# Shaping an antibody interface against a FeoA-like protein

The starting design is an antibody Fv modelled against a ferrous iron transporter FeoA-like domain-containing protein from Thermococci.

Target: MLKLSDFIPLTMLREGETGVVVDIQSGVNARGKLLSMGITPGVRVRMIKSRKPGPVIIGIGSSKIALGWGIASKIIVRRE

Starting design: VH: EVQLQQSGAELVRAGSSVKMSCKASGYTSTSNVANWVKQRPGQGLEWIGYINTKKGETKYNEKFKGKTTLTVDKSSSTAYMQLRSLTSEDSAVYFCARPRRPPLPFLFYYWGQGTTLTVSS VL: DIQMTQTTSSLSASLGDRVTISCRASQDIDGHLNWYQQKPDGTVKLLIYYASILQSGVPSRFSGSGSGTDYSLTISNLEQEDIATYFCQQLYDVPATFGGGTKLEIK

Backbone model:
């Protein structure tokens, strides 16, 4: 059984940590934009930069993606 | 958007059982966990347990295991809580609450209006 | 079980005031802390999740902060509609547990 403390908003991943996307709790338009950027349940992400205020930068494979803090906080990951 | 409608107030005698309901409306395709929370007058809130509304799997707070049974009617998205062997300690308002998605069962995003239970001697 | 403590059970303040409500966990919960508002009619809603993230539709005068064992909810520019009881809740471990609540009244 997975520990509840492993499920966190993306913004709570520390730099260098990885997580797997489990849910996106945004509206339809923002959800569609995230999907077009390759952010969908099951995708592994690595936190590159998480500094408030300012964009959250994550890695997916060799790509880097910048997200606004508000949008990033609505992406729920399972911390690894 | 999910809305939770709970059954009406109950006045019951000590020693009996009661079953209350929580029906979800507005569509619930991703919200598959129903929690129950107890609030006694002047007291804080206590988590009772949850049920997966698609699979019927349950998780109980150890404090409530002998007291409660959670069930679900999968076709109507209605969750039920039965309380047995009622005493005055069971007099409380009972809320149902749901997360948006199962992996976060304790992020209580949706709340029912509460069901007041009064247990008389 | 993780005990959640709100030492202030009731609080009176004036309209326009800045109010801070405290919550302490019996162990480090790593920011896994929600705040709920219960209006006098009994209705409950989520205000803040994961210590500091404001739920959609909640006024920006609400904010949350804290880490480790110590957390707080701040209401700036207090309004009449903020009359309510405020509960913290940890989601770090099973069972989910709540603070005893802080009832806010307007003078």
């Amino acid at each position: 059984m997975l520990k509840l403390s492993d499920f966190i908003p993306l913004t709570m991943l520390r730099e260098g940590e990885t997580g797997v996307v489990v849910d996106i709790q945004s509206g339809v338009n923002a959800r569609g934009k995230l999907l077009s950027m390759g952010i969908t349940p099951g995708v592994r992400v690595r936190m590159i930069k998480s500094r408030k205020p300012g964009p959250v930068i994550i890695g997916i494979g060799s790509s880097k993606i910048a997200l606004g803090w508000g949008i990033a906080s609505k992406i729920i990951v399972r911390r690894e | 958007e999910v809305q939770l409608q709970q059954s009406g107030a109950e006045l019951v005698r000590a020693g009996s059982s009661v079953k209350m309901s929580c029906k979800a409306s507005g569509y619930t395709s991703t919200s598959n966990v129903a929690n129950w929370v107890k609030q006694r007058p002047g007291q804080g809130l206590e988590w009772i347990g949850y049920i997966n509304t698609k699979k019927g799997e349950t998780k109980y707070n150890e404090k409530f295991k002998g007291k409660t049974t959670l069930t679900v009617d999968k076709s109507s998205s209605t969750a039920y809580m039965q309380l047995r062997s009622l005493t005055s300690e069971d007099s409380a308002v009972y809320f149902c609450a749901r997360p948006r998605r199962p992996p976060l069962p304790f992020l209580f995003y949706y709340w029912g209006q509460g069901t007041t239970l009064t247990v008389s001697s | 079980d993780i005990q959640m403590t709100q030492t202030t059970s009731s609080l009176s303040a004036s309209l326009g005031d800045r109010v801070t409500i405290s919550c302490r966990a019996s162990q480090d919960i790593d920011g896994h802390l929600n705040w709920y508002q219960q209006k006098p009619d009994g209705t409950v809603k989520l205000l803040i999740y994961y210590a500091s993230i404001l739920q959609s539709g909640v006024p920006s005068r609400f904010s949350g902060s804290g880490s480790g064992t110590d957390y707080s909810l701040t209401i700036s520019n207090l309004e009449q509609e903020d009359i309510a009881t405020y509960f913290c809740q940890q989601l770090y471990d099973v069972p989910a547990t709540f603070g005893g609540g802080t009832k806010l009244e307007i003078k």

Numbering runs sequentially along each chain. The heavy CDR-H3 loop covers the target's hydrophobic L4, F7 and I76 and reaches its polar D23 and Q25. Alongside it, light H32 and Y50 hydrogen-bond to the backbone of target S5 and F7, respectively. All structures here, and all verdicts on whether binding rises, falls or holds, come from computation rather than measurement.

1. What does heavy R101->F/L104->P do, given that the arginine forms a salt bridge with target D23 and the leucine rests on target F7 and I76? It is predicted to weaken binding, so the starting design remains the current lead. No reliable binding arrangement emerges; either the lost charge or a proline-constrained loop could be responsible.

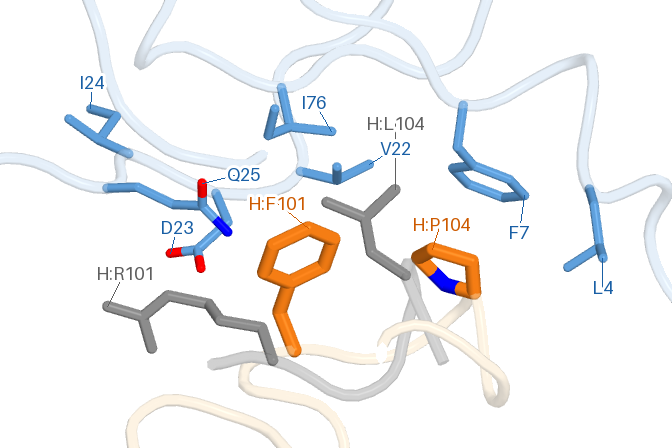
Heavy R101->F/L104->P near target F7, D23 and I76, with old side chains gray, new ones orange and target residues blue. Dashes in these pictures mark polar contacts in a single prediction; the description keeps to bonds found in a majority of the models.

2. Light Y92 lies against target S5, and light V94 grazes target L4. How does light Y92->H/V94->I fare? Computed binding goes down sharply, and the antibody's placement becomes uncertain. The smaller histidine ring may cover S5 less well, or isoleucine may crowd L4.

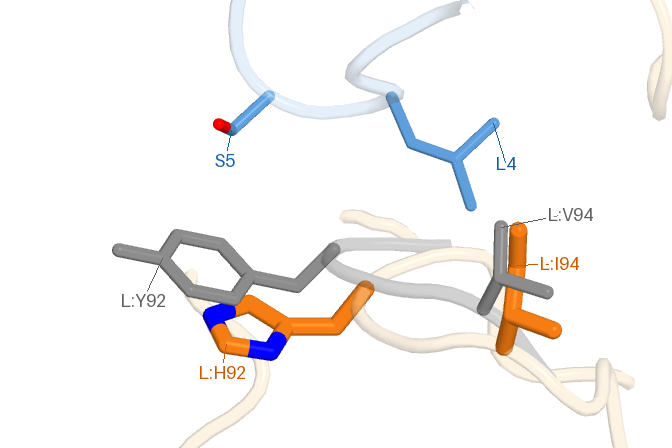
Light Y92->H/V94->I beside target L4 and S5.

3. Heavy F106 contacts target L4, light D30 pairs with target R79, and light framework residue Y49 skims target S73 and K74. What follows from heavy F106->Y with light D30->G/Y49->V? The calculation disfavors this candidate. Tyrosine still meets L4, but the salt bridge disappears, and heavy L104 and P105 lose target I76 and L4, respectively. These losses probably outweigh a new contact between heavy P103 and target V22.

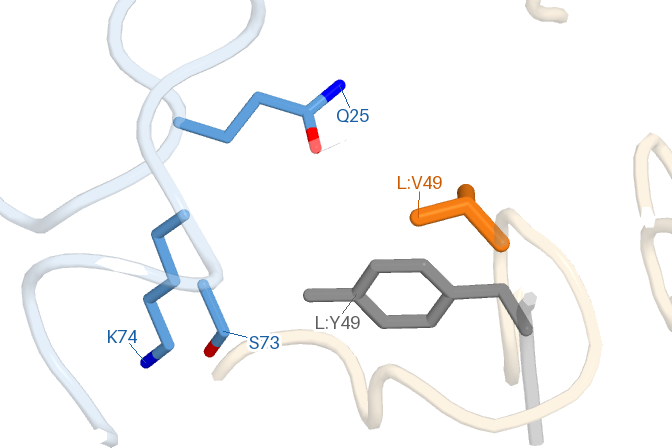
Light Y49->V with target Q25, S73 and K74.

4. Heavy L107 only brushes target Q25, so what happens with heavy L107->K? The substitution is computed to be unfavorable. Yet lysine hydrogen-bonds to Q25, and heavy P103 gains target V22. The contacts do not explain the result, though drawing a charge out of water may cost more than the bond repays.

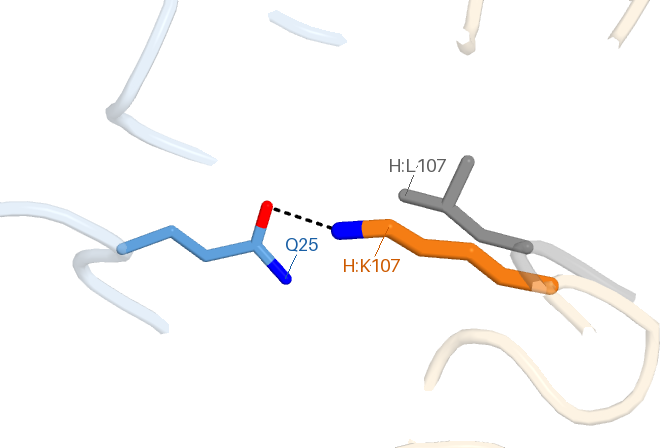
Heavy L107->K next to target Q25.

5. Light Y50, in CDR-L2, bonds to the target's F7 backbone and nestles against its I8, P9 and M12. What about light Y50->I? It is predicted to be strongly deleterious, leaving no dependable model of the complex. Isoleucine has neither the hydroxyl nor the broad ring, which suggests that one or both anchor this site.

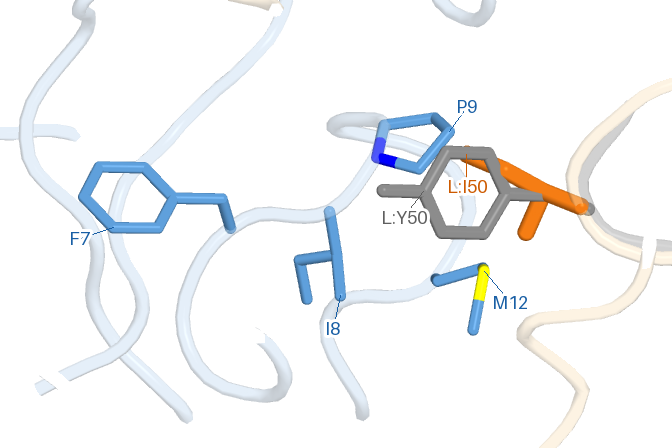
Light Y50->I, laid onto the earlier design's pose, with target F7, I8, P9 and M12.

6. How does heavy R101->P/L107->Y with light V94->A compare, when the old residues respectively pair with target D23 and lightly touch target Q25 and L4? Computed binding falls steeply. The complex cannot be placed with confidence; proline may distort CDR-H3, but its effect is not isolated.

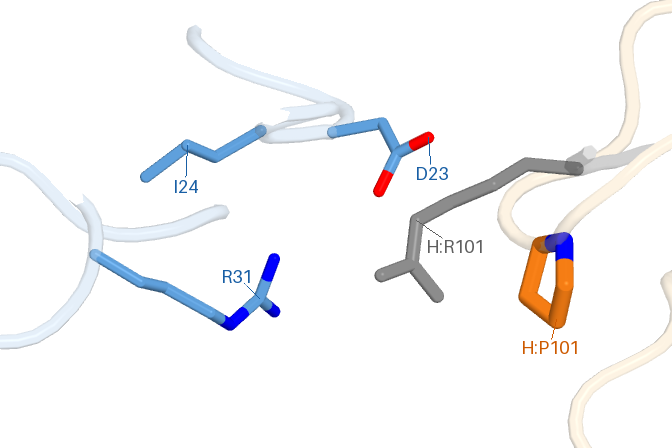
Heavy R101->P near target D23, I24 and R31.

7. What comes of light Y49->E/Y50->H, replacing one tyrosine at the edge of target S73 and K74 and another bonded to target F7? The pair is strongly disfavored by the calculation, and no clear docking results. Histidine may be too short to reproduce the backbone bond, and the added charge could also contribute.

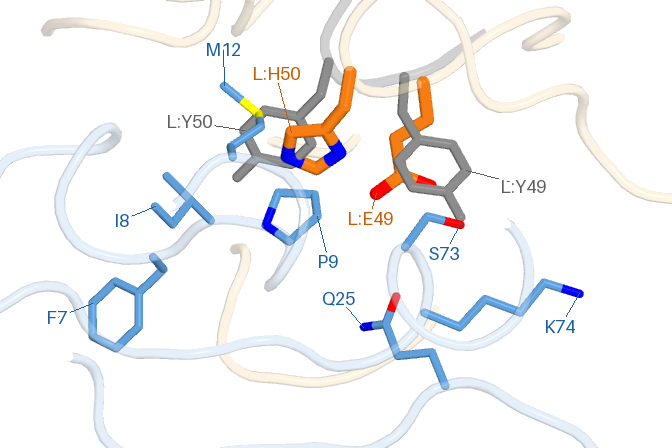
Light Y49->E/Y50->H with target F7, P9, S73 and K74.

8. Heavy P103 sits on target F7. Which way does heavy P103->E move things? It is predicted to strengthen binding, and this candidate becomes the current lead. Glutamate keeps F7 and also reaches target V22, although heavy R101 loses its salt bridge to target D23. The longer side chain or a freer backbone plausibly improves the fit.

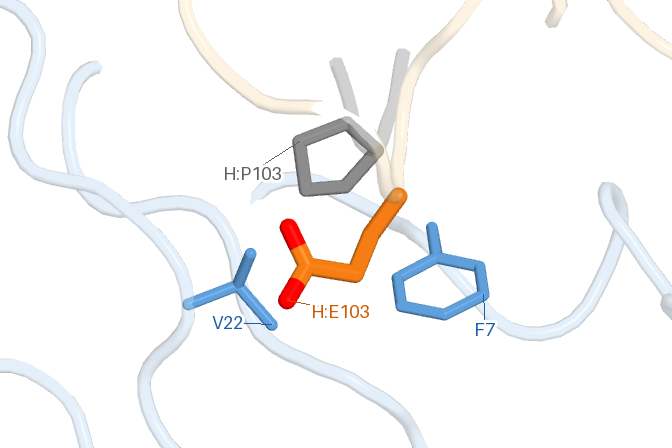
Heavy P103->E beside target F7 and V22.

9. What does heavy F106->A do where the ring presses against target L4? Computed binding goes far down. Alanine hardly reaches L4, and although light V94 now contacts it, light H32 loses a hydrogen bond to the target's F7 backbone. The ring's bulk seems to support the neighboring interface as well as covering the leucine.

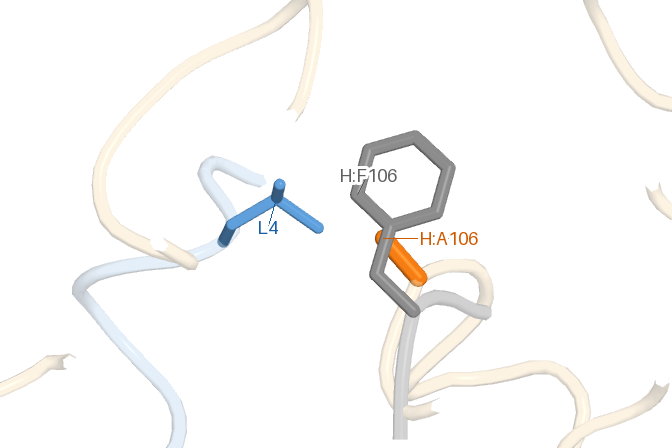
Heavy F106->A next to target L4.

10. Light D30 now only skirts target M12 and R79, light L91 grazes target L4, and light Y50 engages target F7, I8, P9 and I76. How is light D30->L/Y50->L/L91->I judged? It is computed to be highly unfavorable, with no settled binding geometry. Losing the tyrosine's backbone bond is a likely contributor, given candidate 5.

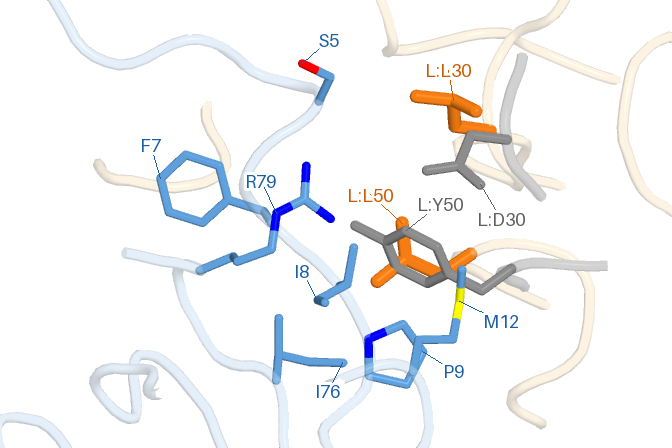
Light D30->L/Y50->L with target F7, P9, M12 and R79.

11. Heavy E103 touches target F7 and V22, light Y49 now leans on target Q25, and light Y50 bonds to target F7. What about heavy E103->R with light Y49->E/Y50->P? The combination is predicted to weaken binding greatly, and its contacts cannot be read reliably. Removing Y50 may suffice to explain this, so the charge changes cannot be judged separately.

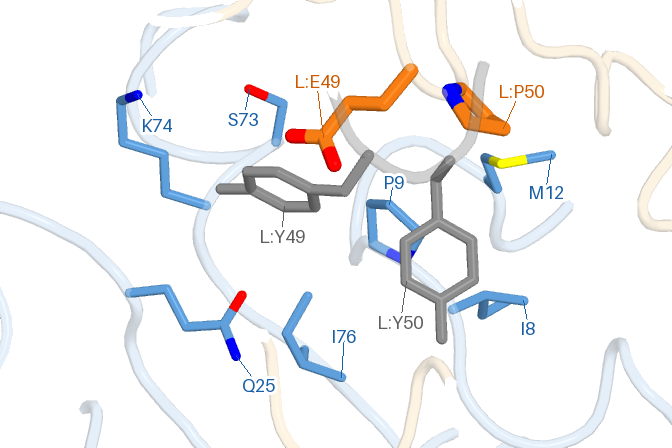
Light Y49->E/Y50->P near target P9, Q25, K74 and I76.

12. Heavy N52, in CDR-H2, has no consistent target contact, while target Q25 meets heavy Y109 faintly and light Y49 more fully. What results from heavy N52->D/Y109->T with light Y49->L? The calculation favors it, and all three substitutions enter the current lead. Leucine keeps Q25, while neither new heavy residue steadily meets the target. Heavy R100 and R101 settle against target D23 and V22, respectively, as light Y50 loses target I8. The gain may come from a repositioned CDR-H3, but no single substitution can claim it.

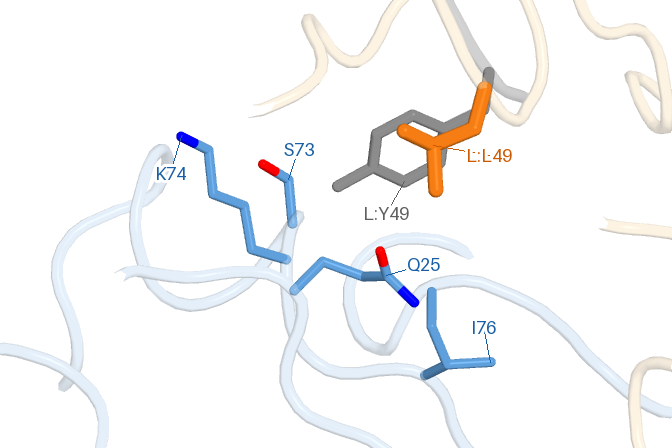
Light Y49->L with target Q25, S73, K74 and I76.

13. Heavy R100 lies against target D23 in a salt bridge, close to the like-charged target R31, and heavy L107 brushes target Q25. How does heavy R100->K/L107->F turn out? It is predicted to be severely deleterious. Lysine keeps the bridge and bonds to the target's I24 backbone but loses the snug fit on D23, and phenylalanine finds no lasting partner. Heavy R101, E103 and P105 also lose packing, which apparently outweighs new light-chain contacts.

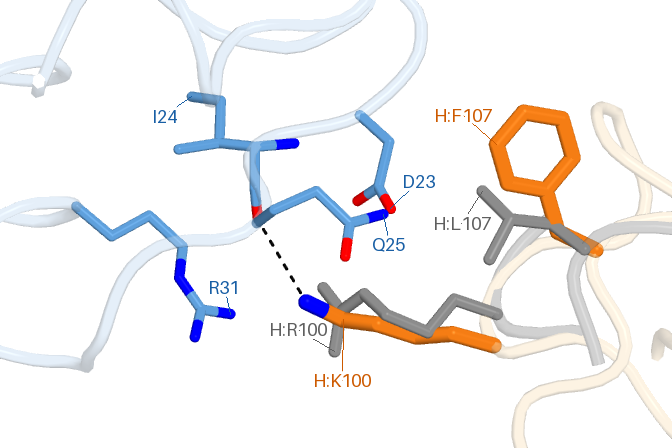
Heavy R100->K/L107->F near target D23, I24, Q25 and R31.

14. Heavy E103 covers target F7 and V22, light I53 meets target P9, S73 and K74, and light D93 just reaches target L4. What does heavy E103->I with light I53->R/D93->W bring? Computed binding drops a long way. Arginine hydrogen-bonds to target Q25 and the S73 backbone, and tryptophan spreads over target M1, L2 and K3. However, the antibody shifts, with heavy positions 101 and 103 losing V22 and light 53 losing P9. The new contacts may come at the expense of better ones.

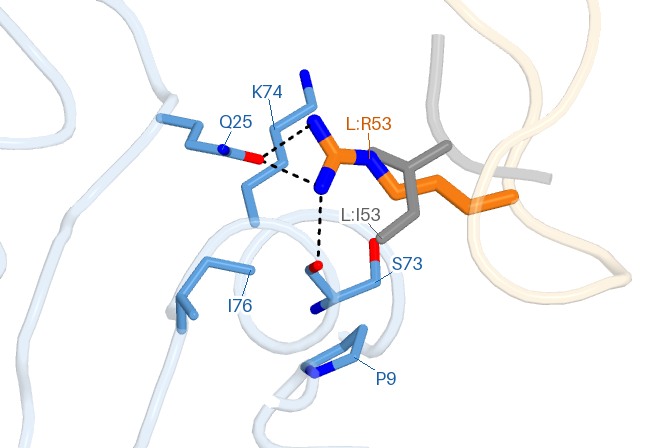
Light I53->R with target P9, Q25, S73 and K74.

15. Light V94, in CDR-L3, is only marginally in touch with target L4. What is the effect of light V94->L? It is disfavored by the calculation. Leucine does settle onto L4, but heavy P105 loses that same contact, suggesting that the two chains compete for one side chain.

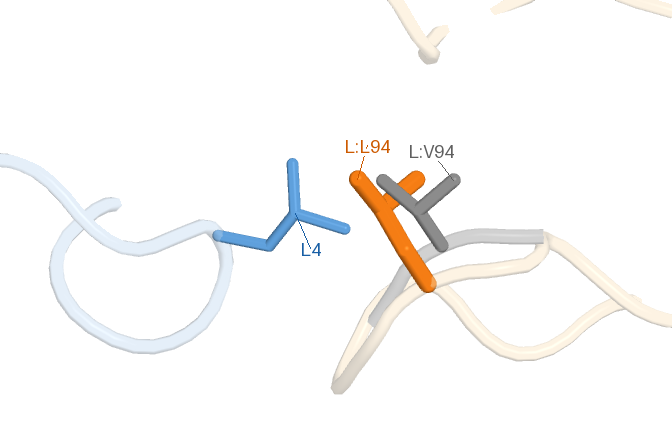
Light V94->L beside target L4.

16. Heavy S31, in CDR-H1, has no regular target partner, whereas heavy R101 contacts target V22 and D23 and bonds to the V22 backbone. Where does heavy S31->N/R101->V leave us? It is predicted to be beneficial, and both substitutions join the current lead. Valine retains only D23, and asparagine makes no stable contact. The contacts offer no clear explanation, though a compact, branched residue might steady the loop.

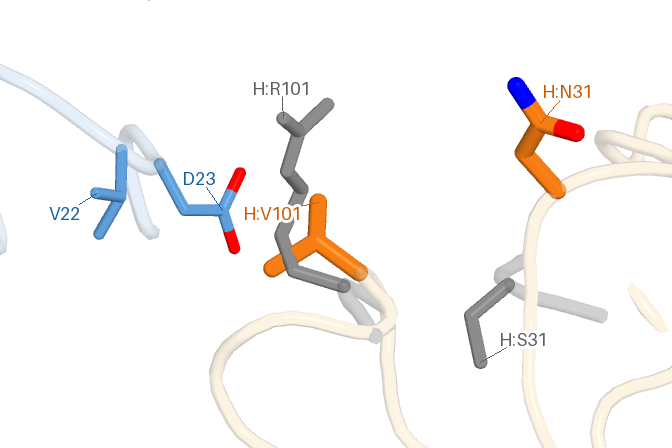
Heavy S31->N/R101->V with target V22 and D23.

17. Heavy R100 pairs with target D23, light D30 skims target M12, and light I53 rests on target P9, S73 and K74. What happens with heavy R100->Y and light D30->N/I53->L? This is computed to be very unfavorable, and no trustworthy complex emerges. Losing the salt bridge is a plausible cause, though the light substitutions may share responsibility.

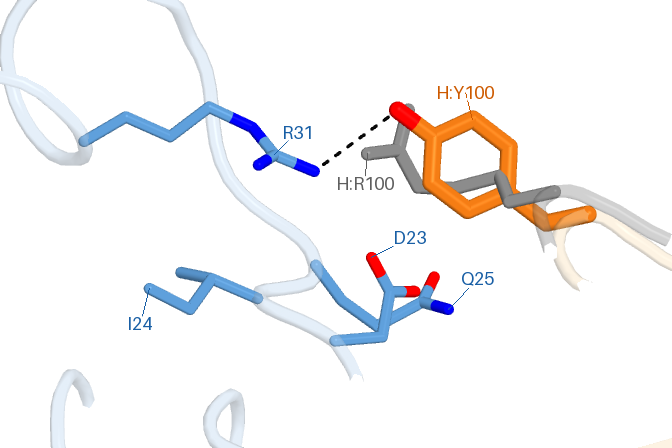
Heavy R100->Y near target D23, I24, Q25 and R31.

The best design overall is candidate 16, carrying heavy S31->N/N52->D/R101->V/P103->E/Y109->T and light Y49->L. It is predicted to bind far better than the start, with a confidently modelled interface.

Final design: VH: EVQLQQSGAELVRAGSSVKMSCKASGYTSTNNVANWVKQRPGQGLEWIGYIDTKKGETKYNEKFKGKTTLTVDKSSSTAYMQLRSLTSEDSAVYFCARPRVPELPFLFTYWGQGTTLTVSS VL: DIQMTQTTSSLSASLGDRVTISCRASQDIDGHLNWYQQKPDGTVKLLILYASILQSGVPSRFSGSGSGTDYSLTISNLEQEDIATYFCQQLYDVPATFGGGTKLEIK

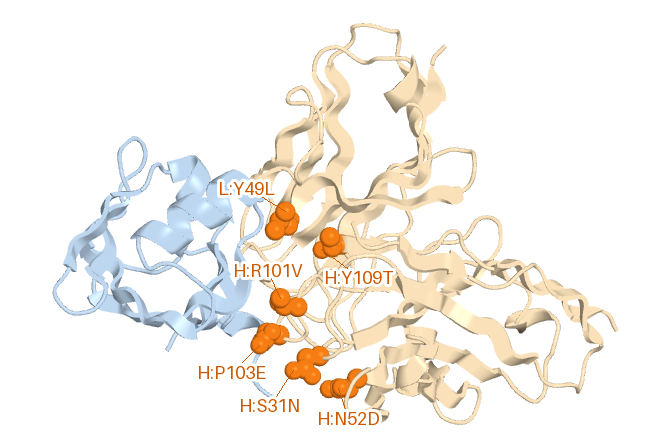
The whole final complex, with the target pale blue, the binder pale orange and side chains that differ from the start as orange spheres.

So what does this target want? The predictions favor hydrophobic cover for its L4, F7 and I76, supplied by heavy L104, P105 and a bulky F106. They favor glutamate over proline at heavy 103, spanning target F7 and V22, and retain arginine at heavy 100 against target D23, with valine accepted beside it. On the light chain, they favor tyrosine at 50, which joins H32 in hydrogen-bonding to the target backbone, while L49, I53 and Y92 provide the surrounding packing.

They argue against replacing light Y50, shrinking heavy F106, placing lysine at heavy 107 or enlarging light V94, and against gaining new contacts at the cost of those CDR-H3 already makes.